# Side-chain substitutions in a minibinder for a Tol periplasmic protein

The target is a Tol biopolymer transporter periplasmic protein from Cyanophyceae, possibly a single domain of it: MAGLSTAGCSGRSRRAPSGLLSAQQQQPSLSGDGSKLAVIADQRGRPTVQLRDLKSGQPLQLRHFSRHQPHSSPSLSWNGRYLAAVIQRGNRRLVLIEDRLTGRAHPLRLPAGRDPVTLSLAPDARELAVQTAEQGRWQVEVFNLSELLEADRAGGRRETTTMQDP

The starting binder has 77 residues: MKSSKSDFLAEKKESAYNLFRALASKNSEEDEVENIEELTDEEFMKLAKKVIKKAAKKGLIDEEIAMLMILVIAALL

The binder meets the site with two helices. Helix 1 runs past target strand residues S120 and A129 and loop residues P123, L30, G32, D33 and L54. Helix 3 lies against target A23, P28, L30 and L37. All structures and binding effects here come from computation, and none is measured.

1. Would a variant with A22->L and L68->Q outcompete the starting design? Binder A22, on helix 1, has no steady target contact, while L68, on helix 3, rests against target L37.

Result: Yes, it is predicted to win by a wide margin, and both substitutions carry forward. L22 reaches target L54 and K55. Q68 keeps L37, adds V39 and hydrogen-bonds to Q26. Elsewhere, binder K26 bonds to the target's K55 backbone, M69 meets L54 and V72 meets S29. Added burial and polar pairing may both contribute, but their shares are unknown.

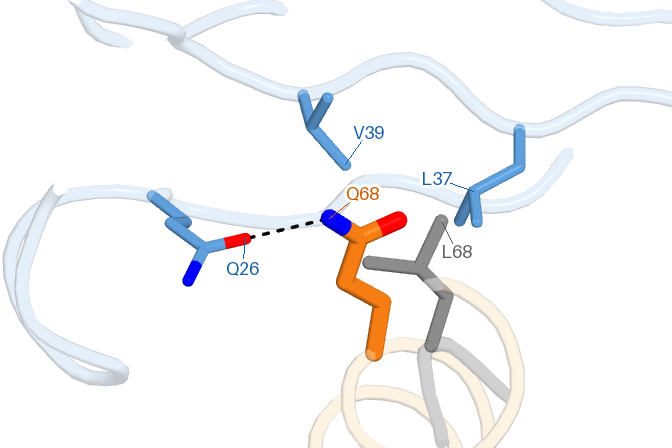
L68->Q near target Q26, L37 and V39, with the old side chain gray, the new one orange and target residues blue. In every panel, a dashed line is a polar contact in that particular model; the text follows the consensus of the predictions, so the two can differ.

2. Should we worry that S15->A might wreck binding? Binder S15, on helix 1, sits against target G32.

Result: No, it should enhance binding, and A15 stays. The G32 contact is unchanged. Alanine favors helices and has no hydroxyl to bury, which probably suits this close approach to a loop.

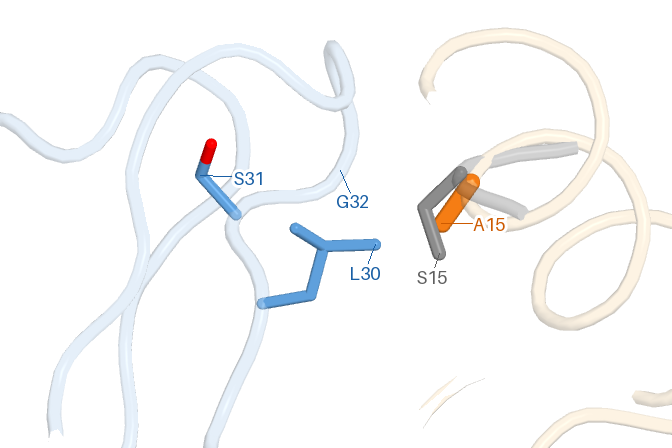
S15->A beside target L30, S31 and G32.

3. Does Q68->M help or hurt? Binder Q68 hydrogen-bonds to target Q26 and touches L37 and V39.

Result: It hurts predicted binding, so Q68 stays. Methionine touches target A23, Q26, P28 and V39, but gives up L37 and the hydrogen bond. The broader packing apparently cannot replace a well-placed amide.

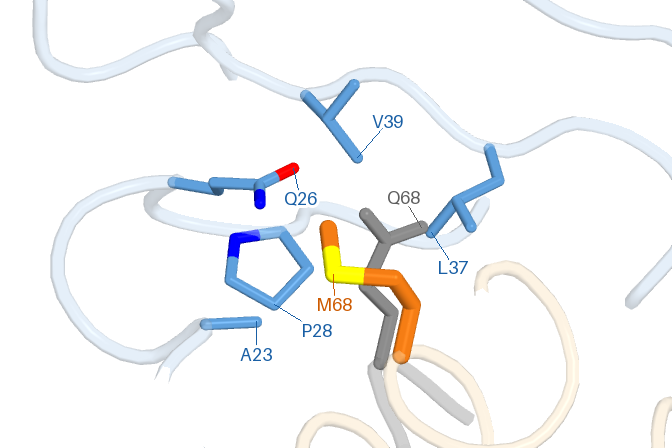
Q68->M among target A23, Q26, P28, L37 and V39.

4. Assume E11->Y and L19->I are introduced together. Is binding predicted to drop? On helix 1, binder E11 touches target P123 and L19 touches L30.

Result: Yes, it is predicted to drop sharply, and neither is kept. The variant has no reliable placement on the target. Tyrosine's bulk or isoleucine's branching near the backbone could be responsible, and the pair cannot tell us which.

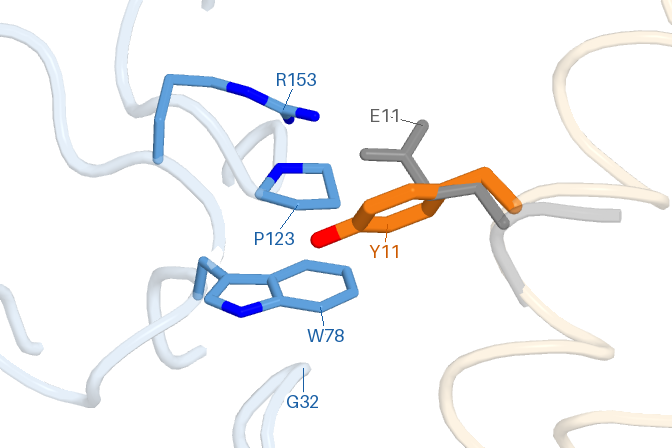
E11->Y, overlaid on the earlier pose, with target G32, W78, P123 and R153.

5. Does V72->L weaken the interaction? Binder V72, on helix 3, nestles against the target loop of P28, S29 and L30.

Result: Yes, the modelled interaction weakens greatly, and V72 stays. The binder no longer settles into a dependable pose. Leucine reaches farther than valine and may hold the helix off the loop.

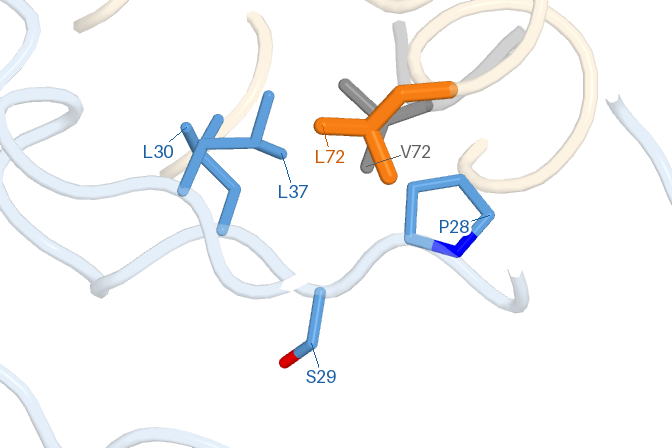
V72->L with target P28, S29, L30 and L37.

6. Would swapping the best design so far for the I65->L variant improve our hit? Binder I65, on helix 3, leans on target R52.

Result: Yes, it is a predicted improvement, and L65 carries forward. Its contact moves to target L54. Leucine has the same size as isoleucine but branches farther out, which seems to direct it toward a more hydrophobic partner.

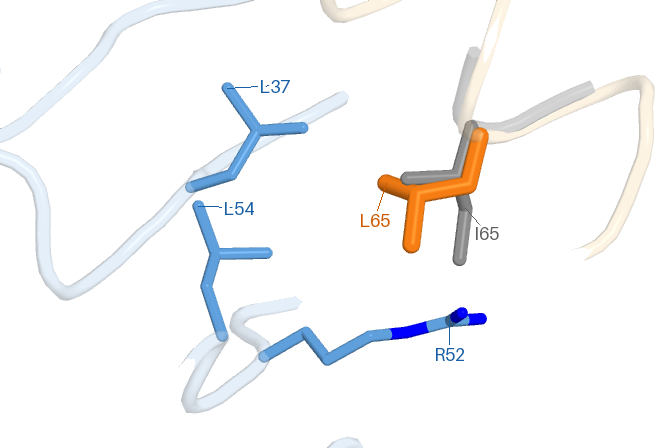
I65->L near target L37, R52 and L54.

7. Would the L22->E variant outcompete the best design so far? Binder L22 lies against target L54 and K55.

Result: No, it is expected to lose badly, so L22 stays. Glutamate still touches K55, but forms no salt bridge and loses L54. Covering that leucine probably matters more than placing an opposite charge near the lysine.

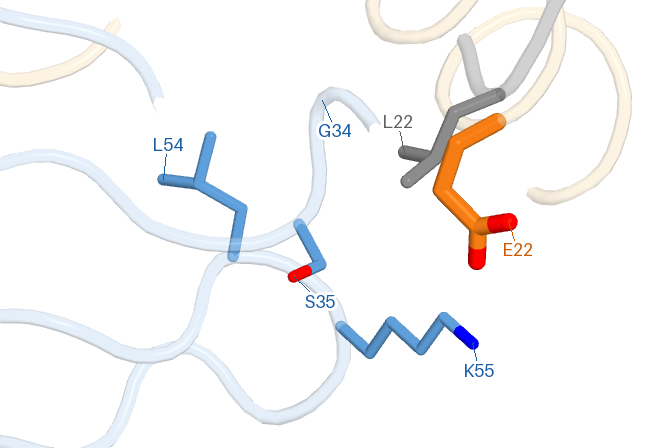
L22->E with target G34, S35, L54 and K55.

8. Is there reason to fear that L19->A and V72->A together might damage binding? Binder L19 touches target L30, and V72 touches P28, S29 and L30.

Result: Yes, binding is predicted to worsen, and both are dropped. The binder shifts, with A19 against target L30 and G34, and A72 against P28 and L37. New contacts appear, including a salt bridge from binder D62 to target R52, but binder E64 and Q68 lose their hydrogen bonds to Q26. Shrinking both side chains may let the helices slip, though neither can be blamed alone.

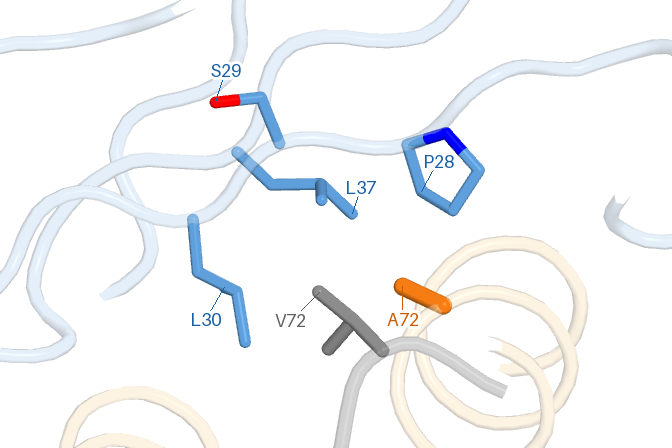
V72->A with target P28, S29, L30 and L37.

9. Is V72->I a help or a hindrance? Binder V72 again starts out against target P28, S29 and L30.

Result: A hindrance to predicted binding, so valine remains. Isoleucine holds only P28, which binder L71 now also touches. Together with the leucine variant, this suggests that the loop has little room for even one more carbon.

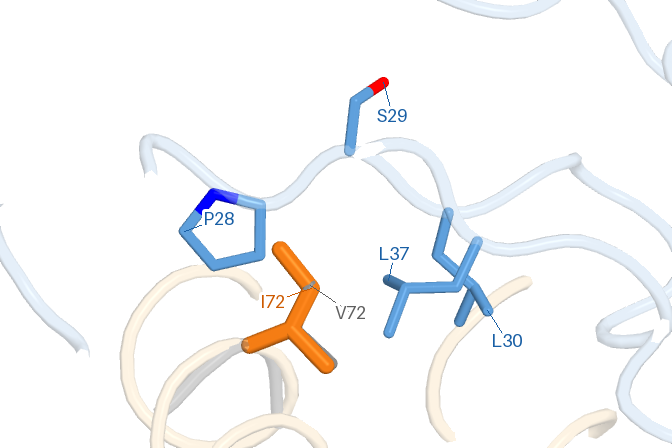
V72->I beside target P28, S29, L30 and L37.

10. Suppose we introduce L65->F. Is binding predicted to fall? Binder L65 rests on target L54.

Result: Yes, it is predicted to fall steeply, and L65 stays. No trustworthy bound arrangement emerges. With leucine also ahead of isoleucine, shape seems to count here, and a rigid ring may be too large.

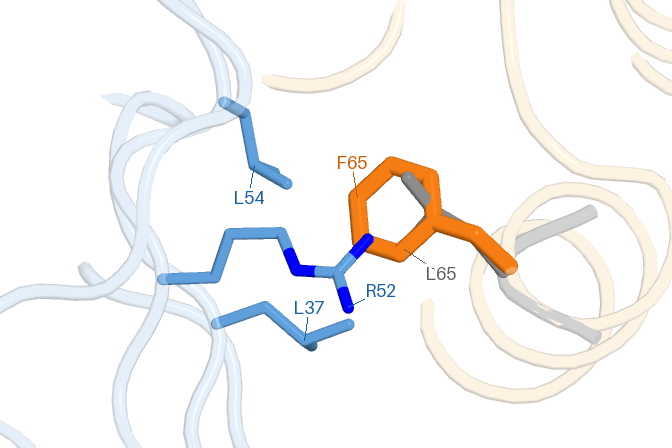
L65->F, overlaid on the earlier pose, with target L37, R52 and L54.

11. Does N18->L weaken the interaction? Binder N18, on helix 1, hydrogen-bonds to the backbone of target G32 and touches D33.

Result: Yes, the computed interaction is much weaker, so N18 stays. The variant's position on the target is uncertain. Leucine is similar in size but cannot make that hydrogen bond, which probably helps anchor the helix to the loop.

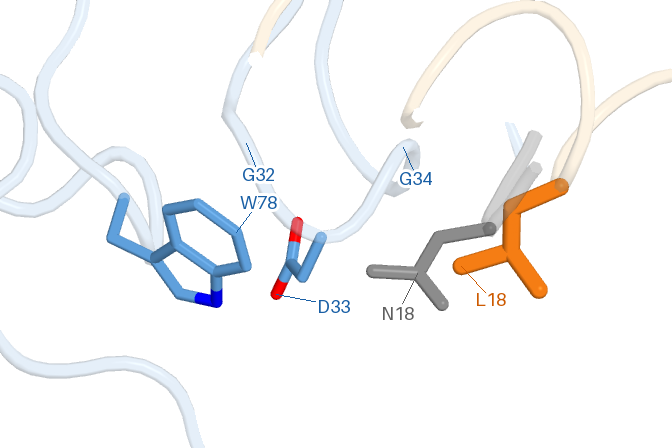
N18->L near target G32, D33, G34 and W78.

12. Would switching to the E11->L variant improve our hit? Binder E11 only grazes target W78 and P123.

Result: No, it is a predicted setback, and E11 stays. Leucine sits more fully against both residues, so the contacts do not explain the loss.

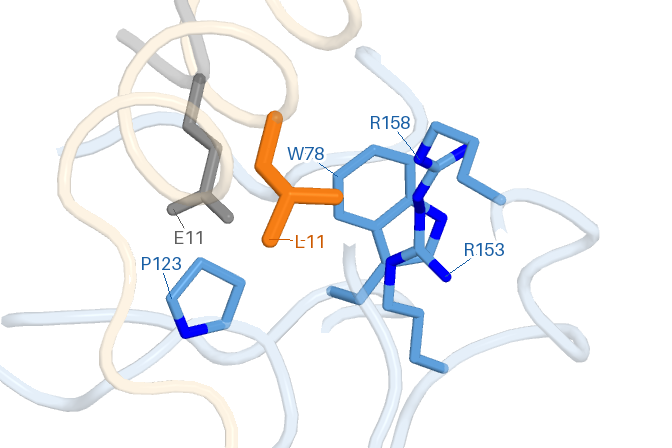
E11->L with target W78, P123, R153 and R158.

13. Would the Q68->N variant beat the best design so far? Binder Q68 touches target V39 and both lies against and hydrogen-bonds to Q26.

Result: No, it is expected to lose, so Q68 remains. Asparagine keeps the hydrogen bond and V39, but trades its packing against Q26 for P28. Since methionine also falls short, the position seems to need both glutamine's amide and its reach.

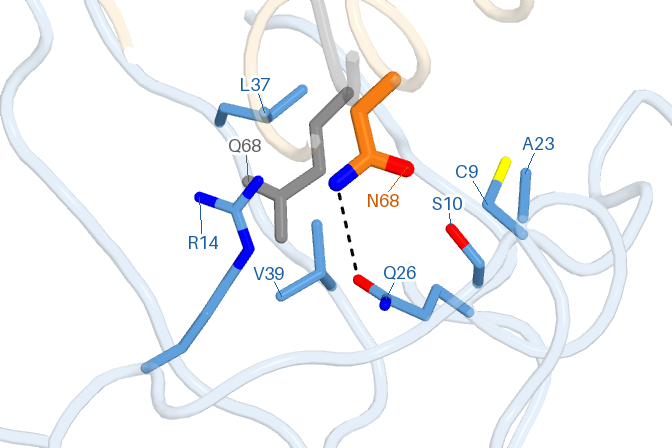
Q68->N with target residues including A23, Q26, L37 and V39.

14. Should we worry about what D7->V does to binding? Binder D7, early in helix 1, makes no lasting contact with the target.

Result: No, binding should strengthen, and V7 carries forward. Valine meets target A129 and the pose shifts. Binder S4 now hydrogen-bonds to target T118 and the L119 backbone, and also lies against L119. Replacing a charge with a small hydrophobic group probably lets this end of the helix settle onto the strands.

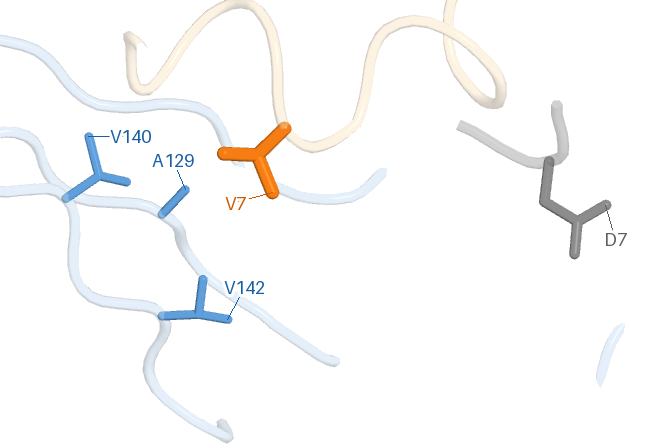
D7->V with target A129, V140 and V142, the old binder overlaid on the new pose.

15. Does F8->Y help or hurt? Binder F8, on helix 1, fits among target S120, L121, A122, E127, L128 and A129.

Result: It hurts predicted binding, and F8 stays. Tyrosine touches only A122 and P123. Binder L76 gains target L30, but S4 loses its hold on T118 and L119. The added hydroxyl likely does not fit the pocket and displaces the start of the helix.

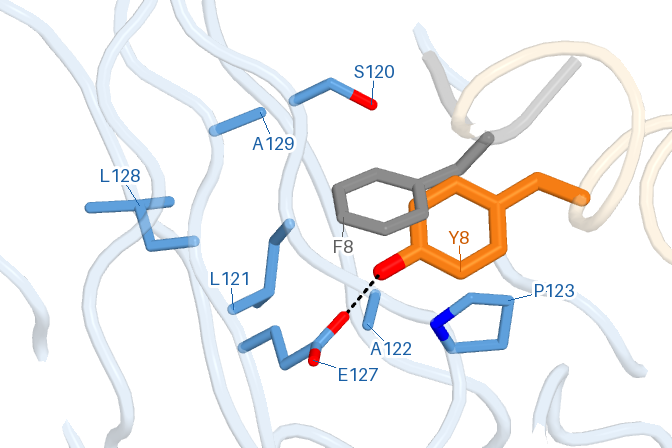
F8->Y among target S120, L121, A122, P123, E127, L128 and A129.

The best design overall carries D7->V, S15->A, A22->L, I65->L and L68->Q. It is predicted to bind far better than the starting design, with a confidently modelled interface.

Its sequence is: MKSSKSVFLAEKKEAAYNLFRLLASKNSEEDEVENIEELTDEEFMKLAKKVIKKAAKKGLIDEELAMQMILVIAALL

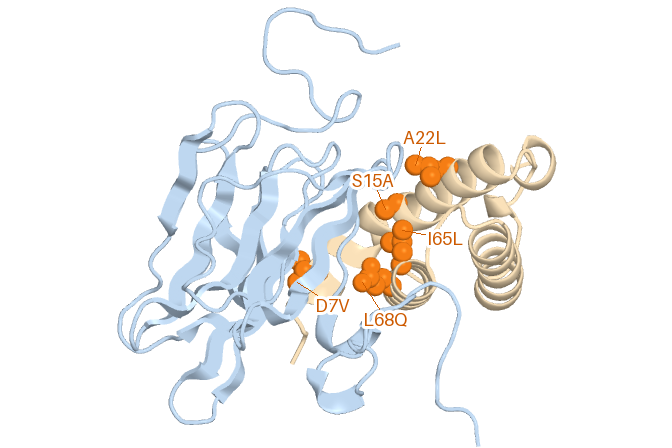
The final complex, with the target pale blue, the binder pale orange and side chains that differ from the start as orange spheres.

What does this target want from a binder? Along helix 1, the predictions favor a small hydrophobe at binder position 7 against target A129, phenylalanine at 8 in the pocket beside it, and alanine at 15 against G32. They favor asparagine at 18 to bond with the G32 backbone, and leucine at 22 to cover L54. Glutamate does better than leucine at 11, for unclear reasons. Binder S4 and K12 add modelled hydrogen bonds to the target's strands and L19 touches L30, though none of these three is tested alone.

Along helix 3, the predictions favor leucine at binder position 65 against target L54, glutamine at 68 to pair with Q26, and valine at 72 against the loop from P28 to L30.

They argue against extra bulk at binder positions 8, 65 and 72, a negative charge at 22, a shorter amide at 68, and hydrophobic replacements for the hydrogen-bonding side chains at 18 and 68.